Substitutions in an antibody Fv directed at the UPF0235 protein GF368_00530

The target was the UPF0235 protein GF368_00530: MSEIKPLQNGIMVTIKVKPNSPKFKIEREKNRIIVNCQSPPEDNQANKEIIKELENLTRRKVKIVRGLTSKKKSIIIHNITEKEFEELIS

The starting antibody Fv was: VH: QVQLVQSGAEVKKPGASVKVSCKASGYTFTDYFMNWVRQAPGQGLEWMGDILPANGETQYDKKFQGRVTMTRDTSISTAYMELSRLRSDDTAVYYCARRPLDDGGDASMDVWGQGTTVTVSS VL: DIQMTQSPSFLSASVGDRVTITCRASQGVSRYLAWYQQKPEKAPKRLIYAASSLASGVPSRFSGSGSGTEFTLTISSLQPEDFATYYCQQYGSDVLTFGQGTKLEIK

Folding the sequences together gives this model.
Amino acid sequence: MSEIKPLQNGIMVTIKVKPNSPKFKIEREKNRIIVNCQSPPEDNQANKEIIKELENLTRRKVKIVRGLTSKKKSIIIHNITEKEFEELIS
Amino acid sequence: QVQLVQSGAEVKKPGASVKVSCKASGYTFTDYFMNWVRQAPGQGLEWMGDILPANGETQYDKKFQGRVTMTRDTSISTAYMELSRLRSDDTAVYYCARRPLDDGGDASMDVWGQGTTVTVSS
Amino acid sequence: DIQMTQSPSFLSASVGDRVTITCRASQGVSRYLAWYQQKPEKAPKRLIYAASSLASGVPSRFSGSGSGTEFTLTISSLQPEDFATYYCQQYGSDVLTFGQGTKLEIK
Repeated sequence: MSEIKPLQNGIMVTIKVKPNSPKFKIEREKNRIIVNCQSPPEDNQANKEIIKELENLTRRKVKIVRGLTSKKKSIIIHNITEKEFEELIS
Repeated sequence: QVQLVQSGAEVKKPGASVKVSCKASGYTFTDYFMNWVRQAPGQGLEWMGDILPANGETQYDKKFQGRVTMTRDTSISTAYMELSRLRSDDTAVYYCARRPLDDGGDASMDVWGQGTTVTVSS
Repeated sequence: DIQMTQSPSFLSASVGDRVTITCRASQGVSRYLAWYQQKPEKAPKRLIYAASSLASGVPSRFSGSGSGTEFTLTISSLQPEDFATYYCQQYGSDVLTFGQGTKLEIK
């Protein structure tokens, strides 16, 4: 099952967040996408970092749709294809 | 101007189903969750579930699982909530409420429909 | 599911009073907490989001604070139009839950 699903106007991506990492980094583990965040898990700090860093990477709008207080999150990235996103994180 | 307009009041018998509509205008329908919240007479607010109109994905509170179906028609910016096997304690006002997708701060219910009264009686 | 418990359930107060309503979550919800005001036969109106952010058009006498499991709504100087029922609501979990409500009546 793919962790990246197409939408009419973008993609939906399932990620696993690792907070308190030394630097922001996106890793692929088989069929999982791991997002290492520098921010602690408390408050919405990690969520703000995820949005900011993914918008910087993709140059598209990013929103978190599920898992606001969970390490497993679903996000939407607007106006991008699955192939384009996979190339950016490869 | 952002607006949610719900269908009119319903009177139902026990065992029937009801389908309430919520038409959205003034914003991009697929950019927000649509939530359904009910309130029995003299009681508090009770979240029933939501739908993400972008892909139709739903989740339901366990109390309603198996009896509720939430759908949408993006061509007319309308969400629907259908509750089946009605009982007298389903008598309530049913609200739709949009909720932004989180962009780092605001994912609360910012705009509510006017409410739809559903009365279930024999 | 995350239970939200409001205190008090009922409050009697006079115009001009300072009023504090508390909300406790059974699990941490970060800052993902909203407060709503509801008057009879009306839809709820959002007052506060993200625990402490004032919604557009809401008077500055309303304020919110807290994070994690403990939250407060404060009305600094109660006005006649503030007599209503107040609800907290968490949106940290994908399953949203409301507090049972606090009915604020005129003394």

The site on the target comprised a strand from Lys63 to Arg66, the loop from Gly67 to Thr69, strand residues including Leu7, Met12 and Ile76, and a helical surface bearing Asp43, Asn44, Asn47, Lys48 and Ile51. All structures and outcomes were computed predictions, untested by experiment. Numbering is sequential along each chain, and residues without a heavy-chain or light-chain label belong to the target. Each step was compared with its parent, the best design up to that point.

The first step, heavy-chain L52F in CDR-H2, was predicted to be harmful. The leucine had only grazed Met12 and Ile76, whereas the phenylalanine lay against these and Leu7. However, heavy-chain Asp102 lost its backbone hydrogen bond to Ile64 and its contact with Leu68, suggesting that the ring was accommodated at the expense of CDR-H3.

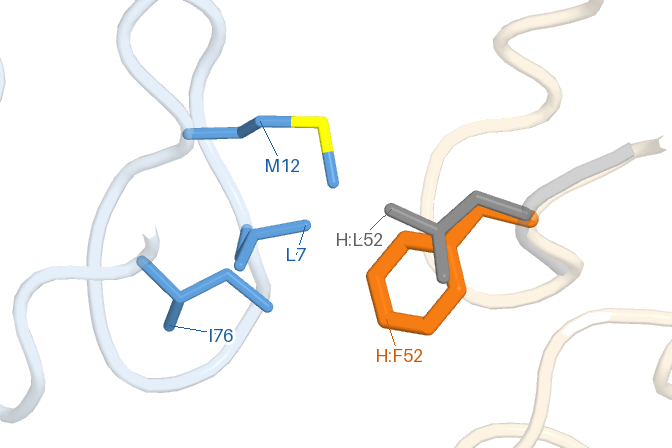
Heavy-chain L52F near Leu7, Met12 and Ile76, with the parent laid onto the new pose (old side chain gray, new side chain orange, target residues blue). These views use one predicted model apiece and draw its polar contacts as dashes; some don't hold up in repeat predictions, and the text doesn't count them.

Light-chain R31K, in CDR-L1, was expected to reduce affinity. The arginine had brushed Asp43, while the shorter lysine found no lasting partner despite carrying the same charge. The backbone bond from heavy-chain Asp102 to Ile64 also disappeared, a distant effect that the local contacts did not explain.

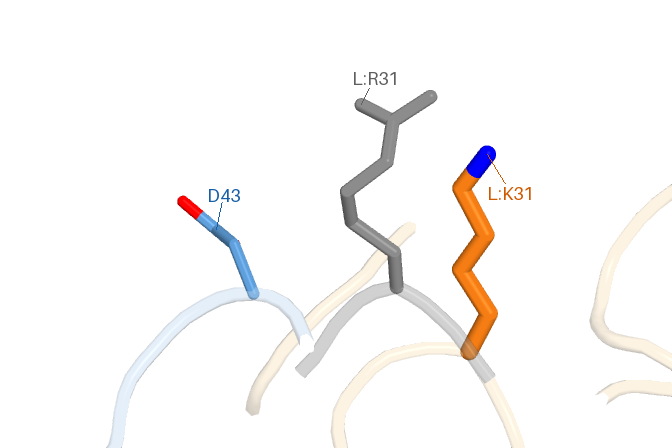
Light-chain R31K beside target Asp43.

Pairing heavy-chain L52F with light-chain G92I gave a change predicted to be harmful. In CDR-L3, the glycine had hydrogen-bonded to Thr69 through its backbone; isoleucine instead rested against Leu68 and Thr69. The phenylalanine met Leu7 and Met12, the pose shifted, and the backbone bond to Ile64 was again lost.

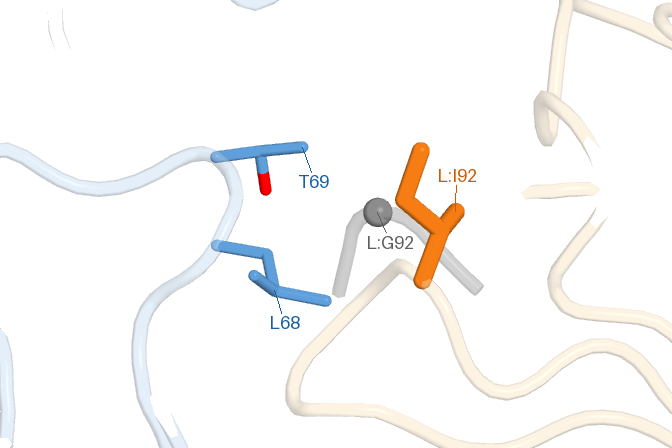
Light-chain G92I with target Leu68 and Thr69.

Reduced affinity was expected from the next substitution, heavy-chain G105N in CDR-H3. Neither residue touched the target consistently, yet heavy-chain Leu101 left Lys63 and Val65, and the backbone bond to Ile64 broke. The glycine may have permitted a loop conformation that held its neighbours against the target strand.

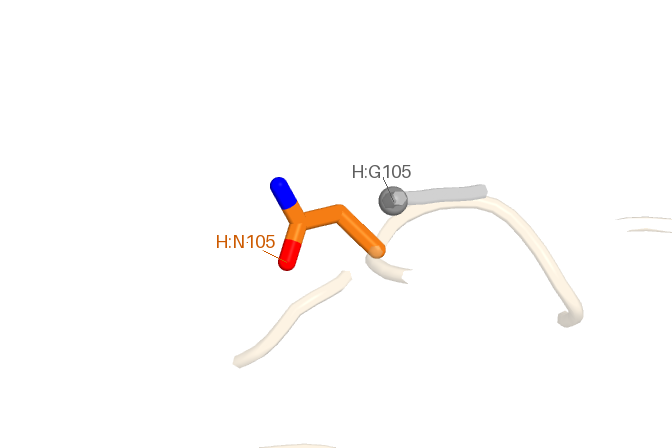
Heavy-chain G105N, with the parent laid onto the new pose and no target residue near enough to draw.

Light-chain G92N was predicted to be very harmful. The asparagine made only glancing contact with Leu68, and the hydrogen bonding to Thr69 was gone. As the pose shifted, light-chain Tyr32 also lost Asn47 and Thr69. A side chain here probably hindered the close backbone approach that glycine allowed.

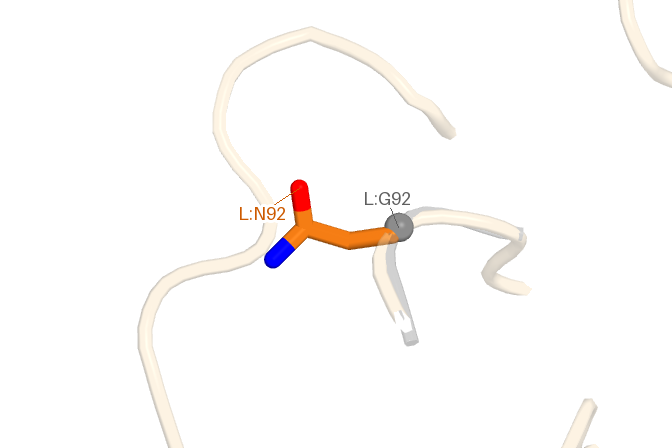
Light-chain G92N, with the parent superimposed on the new pose and no target residue within drawing range.

Heavy-chain D50G, in CDR-H2, was expected to enhance affinity. It removed a salt bridge to Arg66, and the glycine offered no stable contact in return, but heavy-chain Glu57 took over as the arginine's partner. Arg66 also ceased to touch heavy-chain Phe33 or to lie near the positive heavy-chain Arg99. The gain plausibly came from keeping a salt bridge while relieving that repulsion. This variant replaced the starting design as the parent.

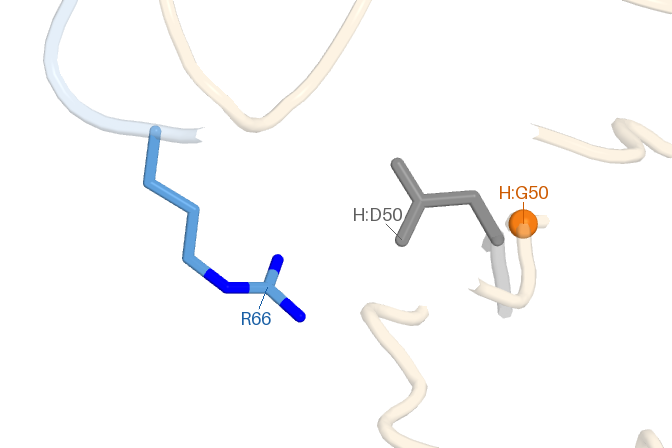
Heavy-chain D50G and target Arg66.

Together, heavy-chain D102E and light-chain Y32F were predicted to be harmless, though without benefit. The glutamate kept the backbone bond to Ile64, added packing there and hydrogen-bonded to Asn44, which lost its bond to heavy-chain Gly104. The phenylalanine retained the ring contacts with Asn44, Leu68 and Thr69 but, lacking a hydroxyl, gave up the bond to Asn47. Gains and losses may have cancelled, and the parent was kept.

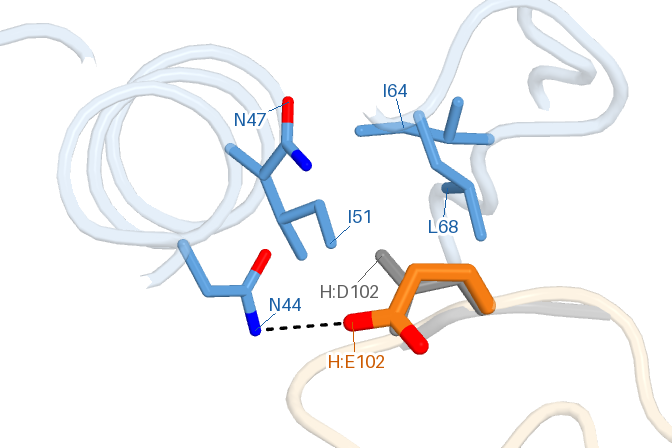
Heavy-chain D102E among target Asn44, Asn47, Ile51, Ile64 and Leu68.

A large reduction in affinity was expected for light-chain D94W in CDR-L3. The aspartate had lain against Arg66 and hydrogen-bonded to the Gly67 backbone. Tryptophan spread across Arg66, Gly67 and Lys72 to Ser74, bonding to the Lys72 backbone instead. The broader contact apparently could not replace the Gly67 bond and a negative charge beside this basic surface.

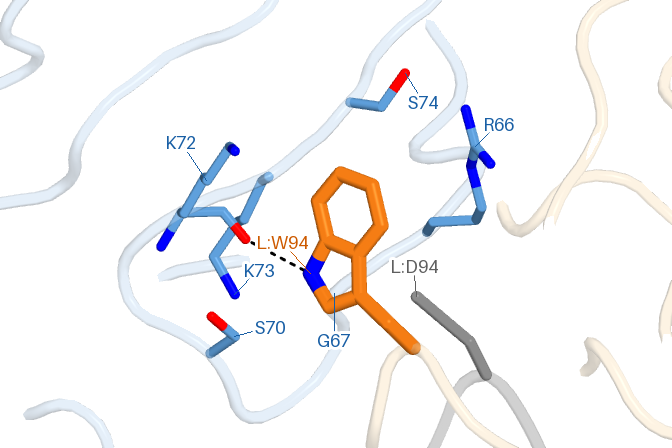
Light-chain D94W with target Arg66, Gly67, Ser70 and Lys72 to Ser74.

The step combining heavy-chain G105L and light-chain S30F was predicted to be harmful. The leucine, like the glycine, scarcely reached Asn44. The serine had hydrogen-bonded to the backbone of Asp43 and Asn44, which phenylalanine could only lean against, and CDR-H3 lost its backbone bonds to Ile64 and Asn44. Either substitution could have been responsible.

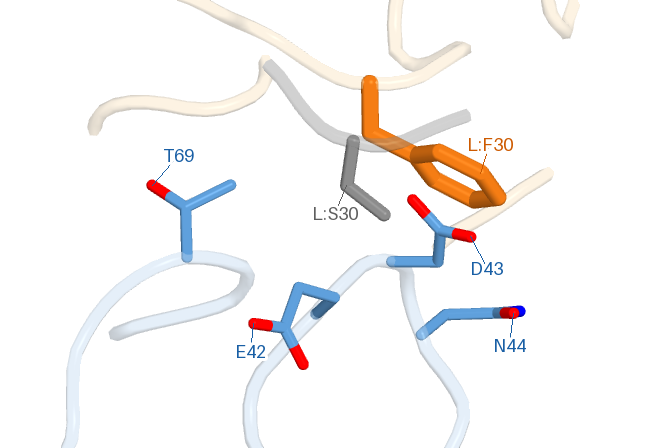
Light-chain S30F near target Glu42, Asp43, Asn44 and Thr69.

Light-chain Y32M with light-chain G92A was expected to reduce affinity sharply. Methionine still reached Leu68 and Thr69 but not the tyrosine's other partners, Asn44 and Asn47. Alanine touched Thr69 and kept some hydrogen bonding to it, although the backbone-to-backbone bond was lost. Nearby light-chain contacts with Asp43 and Asn44 also lapsed, suggesting a looser hold on the helix.

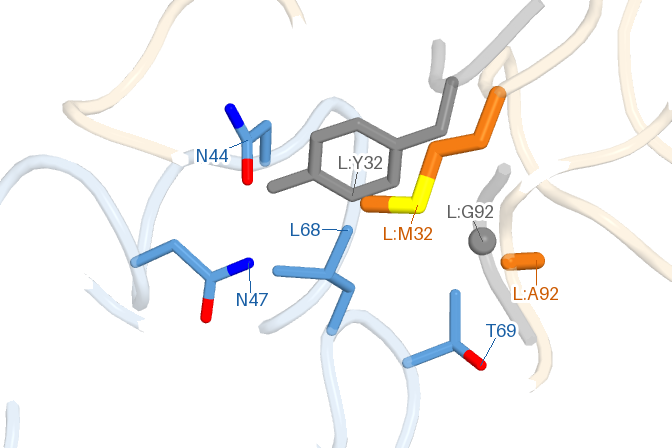
Light-chain Y32M and G92A with target Asn44, Asn47, Leu68 and Thr69.

In CDR-H3, heavy-chain G104W was predicted to be harmful. The glycine's backbone bond to Asn44 gave way to contact between the indole and Lys48, and light-chain Ser30 also lost its bond to Asn44. Resting on a flexible lysine was probably poor compensation for these polar interactions.

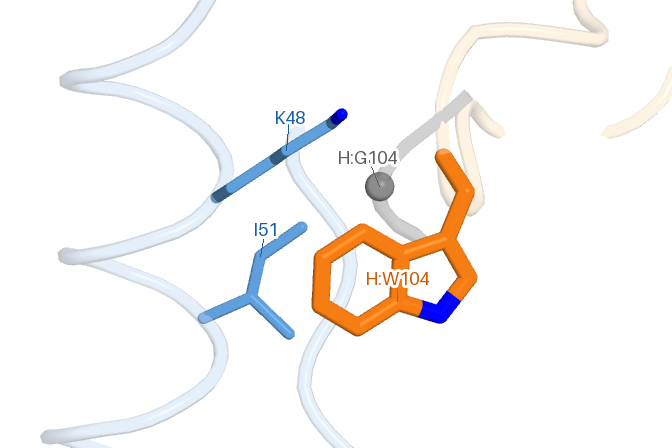
Heavy-chain G104W beside target Lys48 and Ile51.

The adjacent light-chain substitutions G92L and S93L were predicted to be severely harmful. In the parent, the glycine had bonded to Thr69 and the serine had lightly touched it. The variant could not be placed reliably on the target, so its contacts were unknown, although crowding at Thr69 would fit the earlier replacements of this glycine.

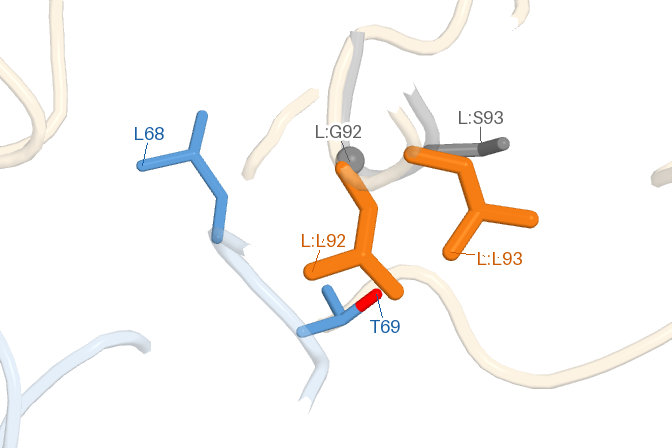
Light-chain G92L and S93L laid onto the parent's pose, near target Leu68 and Thr69.

Made alone, light-chain Y32V was expected to reduce affinity greatly. Valine touched only Thr69, abandoning the tyrosine's packing with Asn44 and Leu68 and its hydrogen bond to Asn47. With no other contact altered, the likely cause was that a short, branched side chain could not span the target's helix and loop.

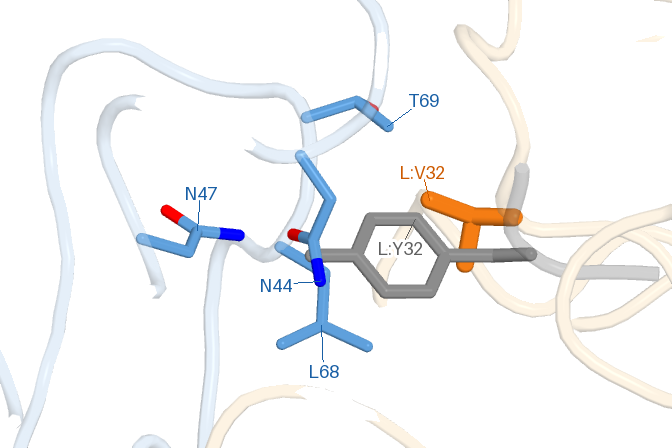
Light-chain Y32V with target Asn44, Asn47, Leu68 and Thr69.

Heavy-chain F33L in CDR-H1, combined with heavy-chain L52F, was predicted to be helpful. The new leucine only skimmed Val65, where the old ring had packed, while heavy-chain Phe52 covered Met12, Val65 and Ile76. Heavy-chain Gly104 lost its bond to Asn44, but this time the backbone bond to Ile64 survived. The smaller neighbour may have made room for the ring, although heavy-chain D50G, absent from the earlier attempts, could also have mattered. Both substitutions passed into the new parent.

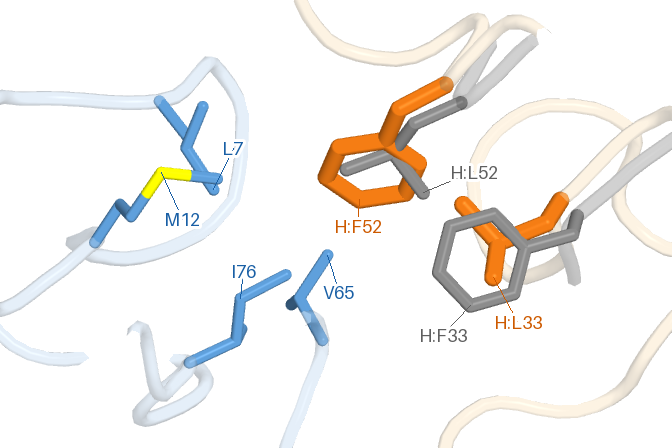
Heavy-chain L52F and F33L near target Leu7, Met12, Val65 and Ile76.

For light-chain S30R with light-chain Y32L, a steep reduction in affinity was expected. The arginine bonded to the backbones of Pro41 and Leu68 in place of Asp43 and Asn44, and the leucine kept only Leu68 of the tyrosine's partners. Light-chain Gly92 also lost its backbone pairing with Thr69. Removal of the ring was a plausible cause, given the valine result, but the arginine's share was not isolated.

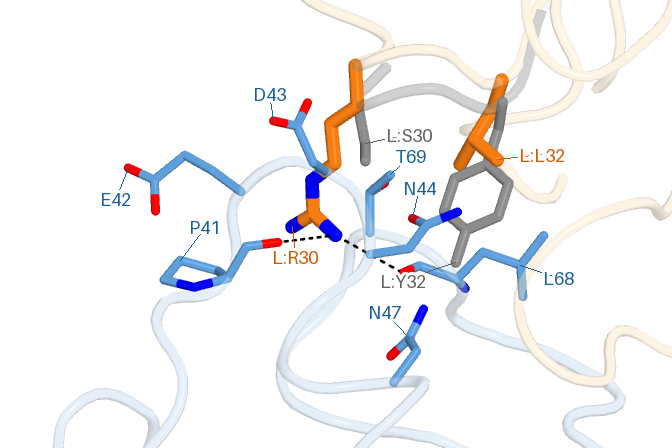
Light-chain S30R and Y32L among target Pro41 to Asn44, Asn47, Leu68 and Thr69.

Heavy-chain D102Y was expected to enhance affinity. Tyrosine preserved the aspartate's backbone bond to Ile64 and contact with Leu68, and added packing against Asn47, Ile51 and Ile64. This largely hydrophobic surface between helix and strand probably suited an aromatic ring better than a carboxylate, which is costly to remove from water. The substitution was retained.

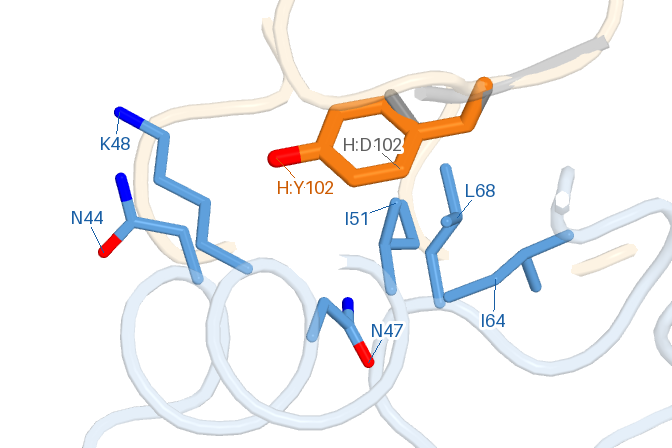
Heavy-chain D102Y among target Asn44, Asn47, Lys48, Ile51, Ile64 and Leu68.

The best design overall, predicted to be far better than the start, carried heavy-chain F33L, D50G, L52F and D102Y with an unchanged light chain: VH: QVQLVQSGAEVKKPGASVKVSCKASGYTFTDYLMNWVRQAPGQGLEWMGGIFPANGETQYDKKFQGRVTMTRDTSISTAYMELSRLRSDDTAVYYCARRPLYDGGDASMDVWGQGTTVTVSS VL: DIQMTQSPSFLSASVGDRVTITCRASQGVSRYLAWYQQKPEKAPKRLIYAASSLASGVPSRFSGSGSGTEFTLTISSLQPEDFATYYCQQYGSDVLTFGQGTKLEIK

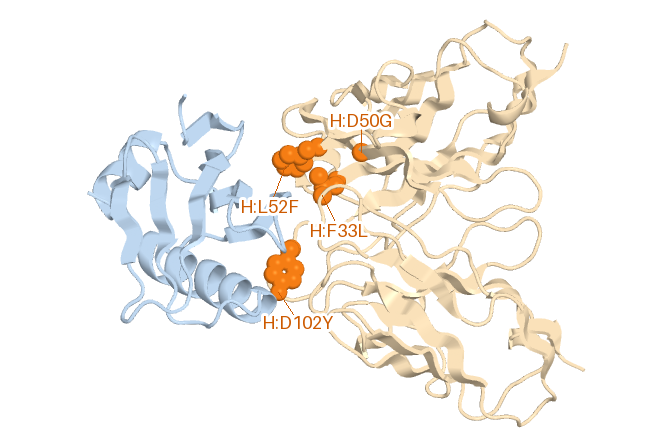
The final complex, with the target pale blue, the binder pale orange and side chains that differ from the start as orange spheres.

In the heavy chain, the predictions favored aromatic rings on the target's hydrophobic patches: heavy-chain Tyr102 against Ile51, Ile64 and Leu68, and heavy-chain Phe52 over Met12, Val65 and Ile76, the latter only alongside heavy-chain Leu33 and Gly50. They favored heavy-chain Glu57 as the acidic partner of Arg66, with positive charge kept away, and a CDR-H3 that held heavy-chain Leu101 on Lys63 and Val65 and paired its backbone with Ile64.

In the light chain, they favored an aromatic residue at position 32 to span helix and loop, glycine at 92 for backbone bonding to Thr69, and aspartate at 94 beside Arg66 and Gly67. They disfavored aliphatic replacements for that ring, designs with bulky residues at light-chain position 30, and the side chains tried in place of heavy-chain Gly104 and Gly105. Added packing was predicted to pay only where the hydrogen bonds to Ile64, Gly67 and Thr69 remained intact.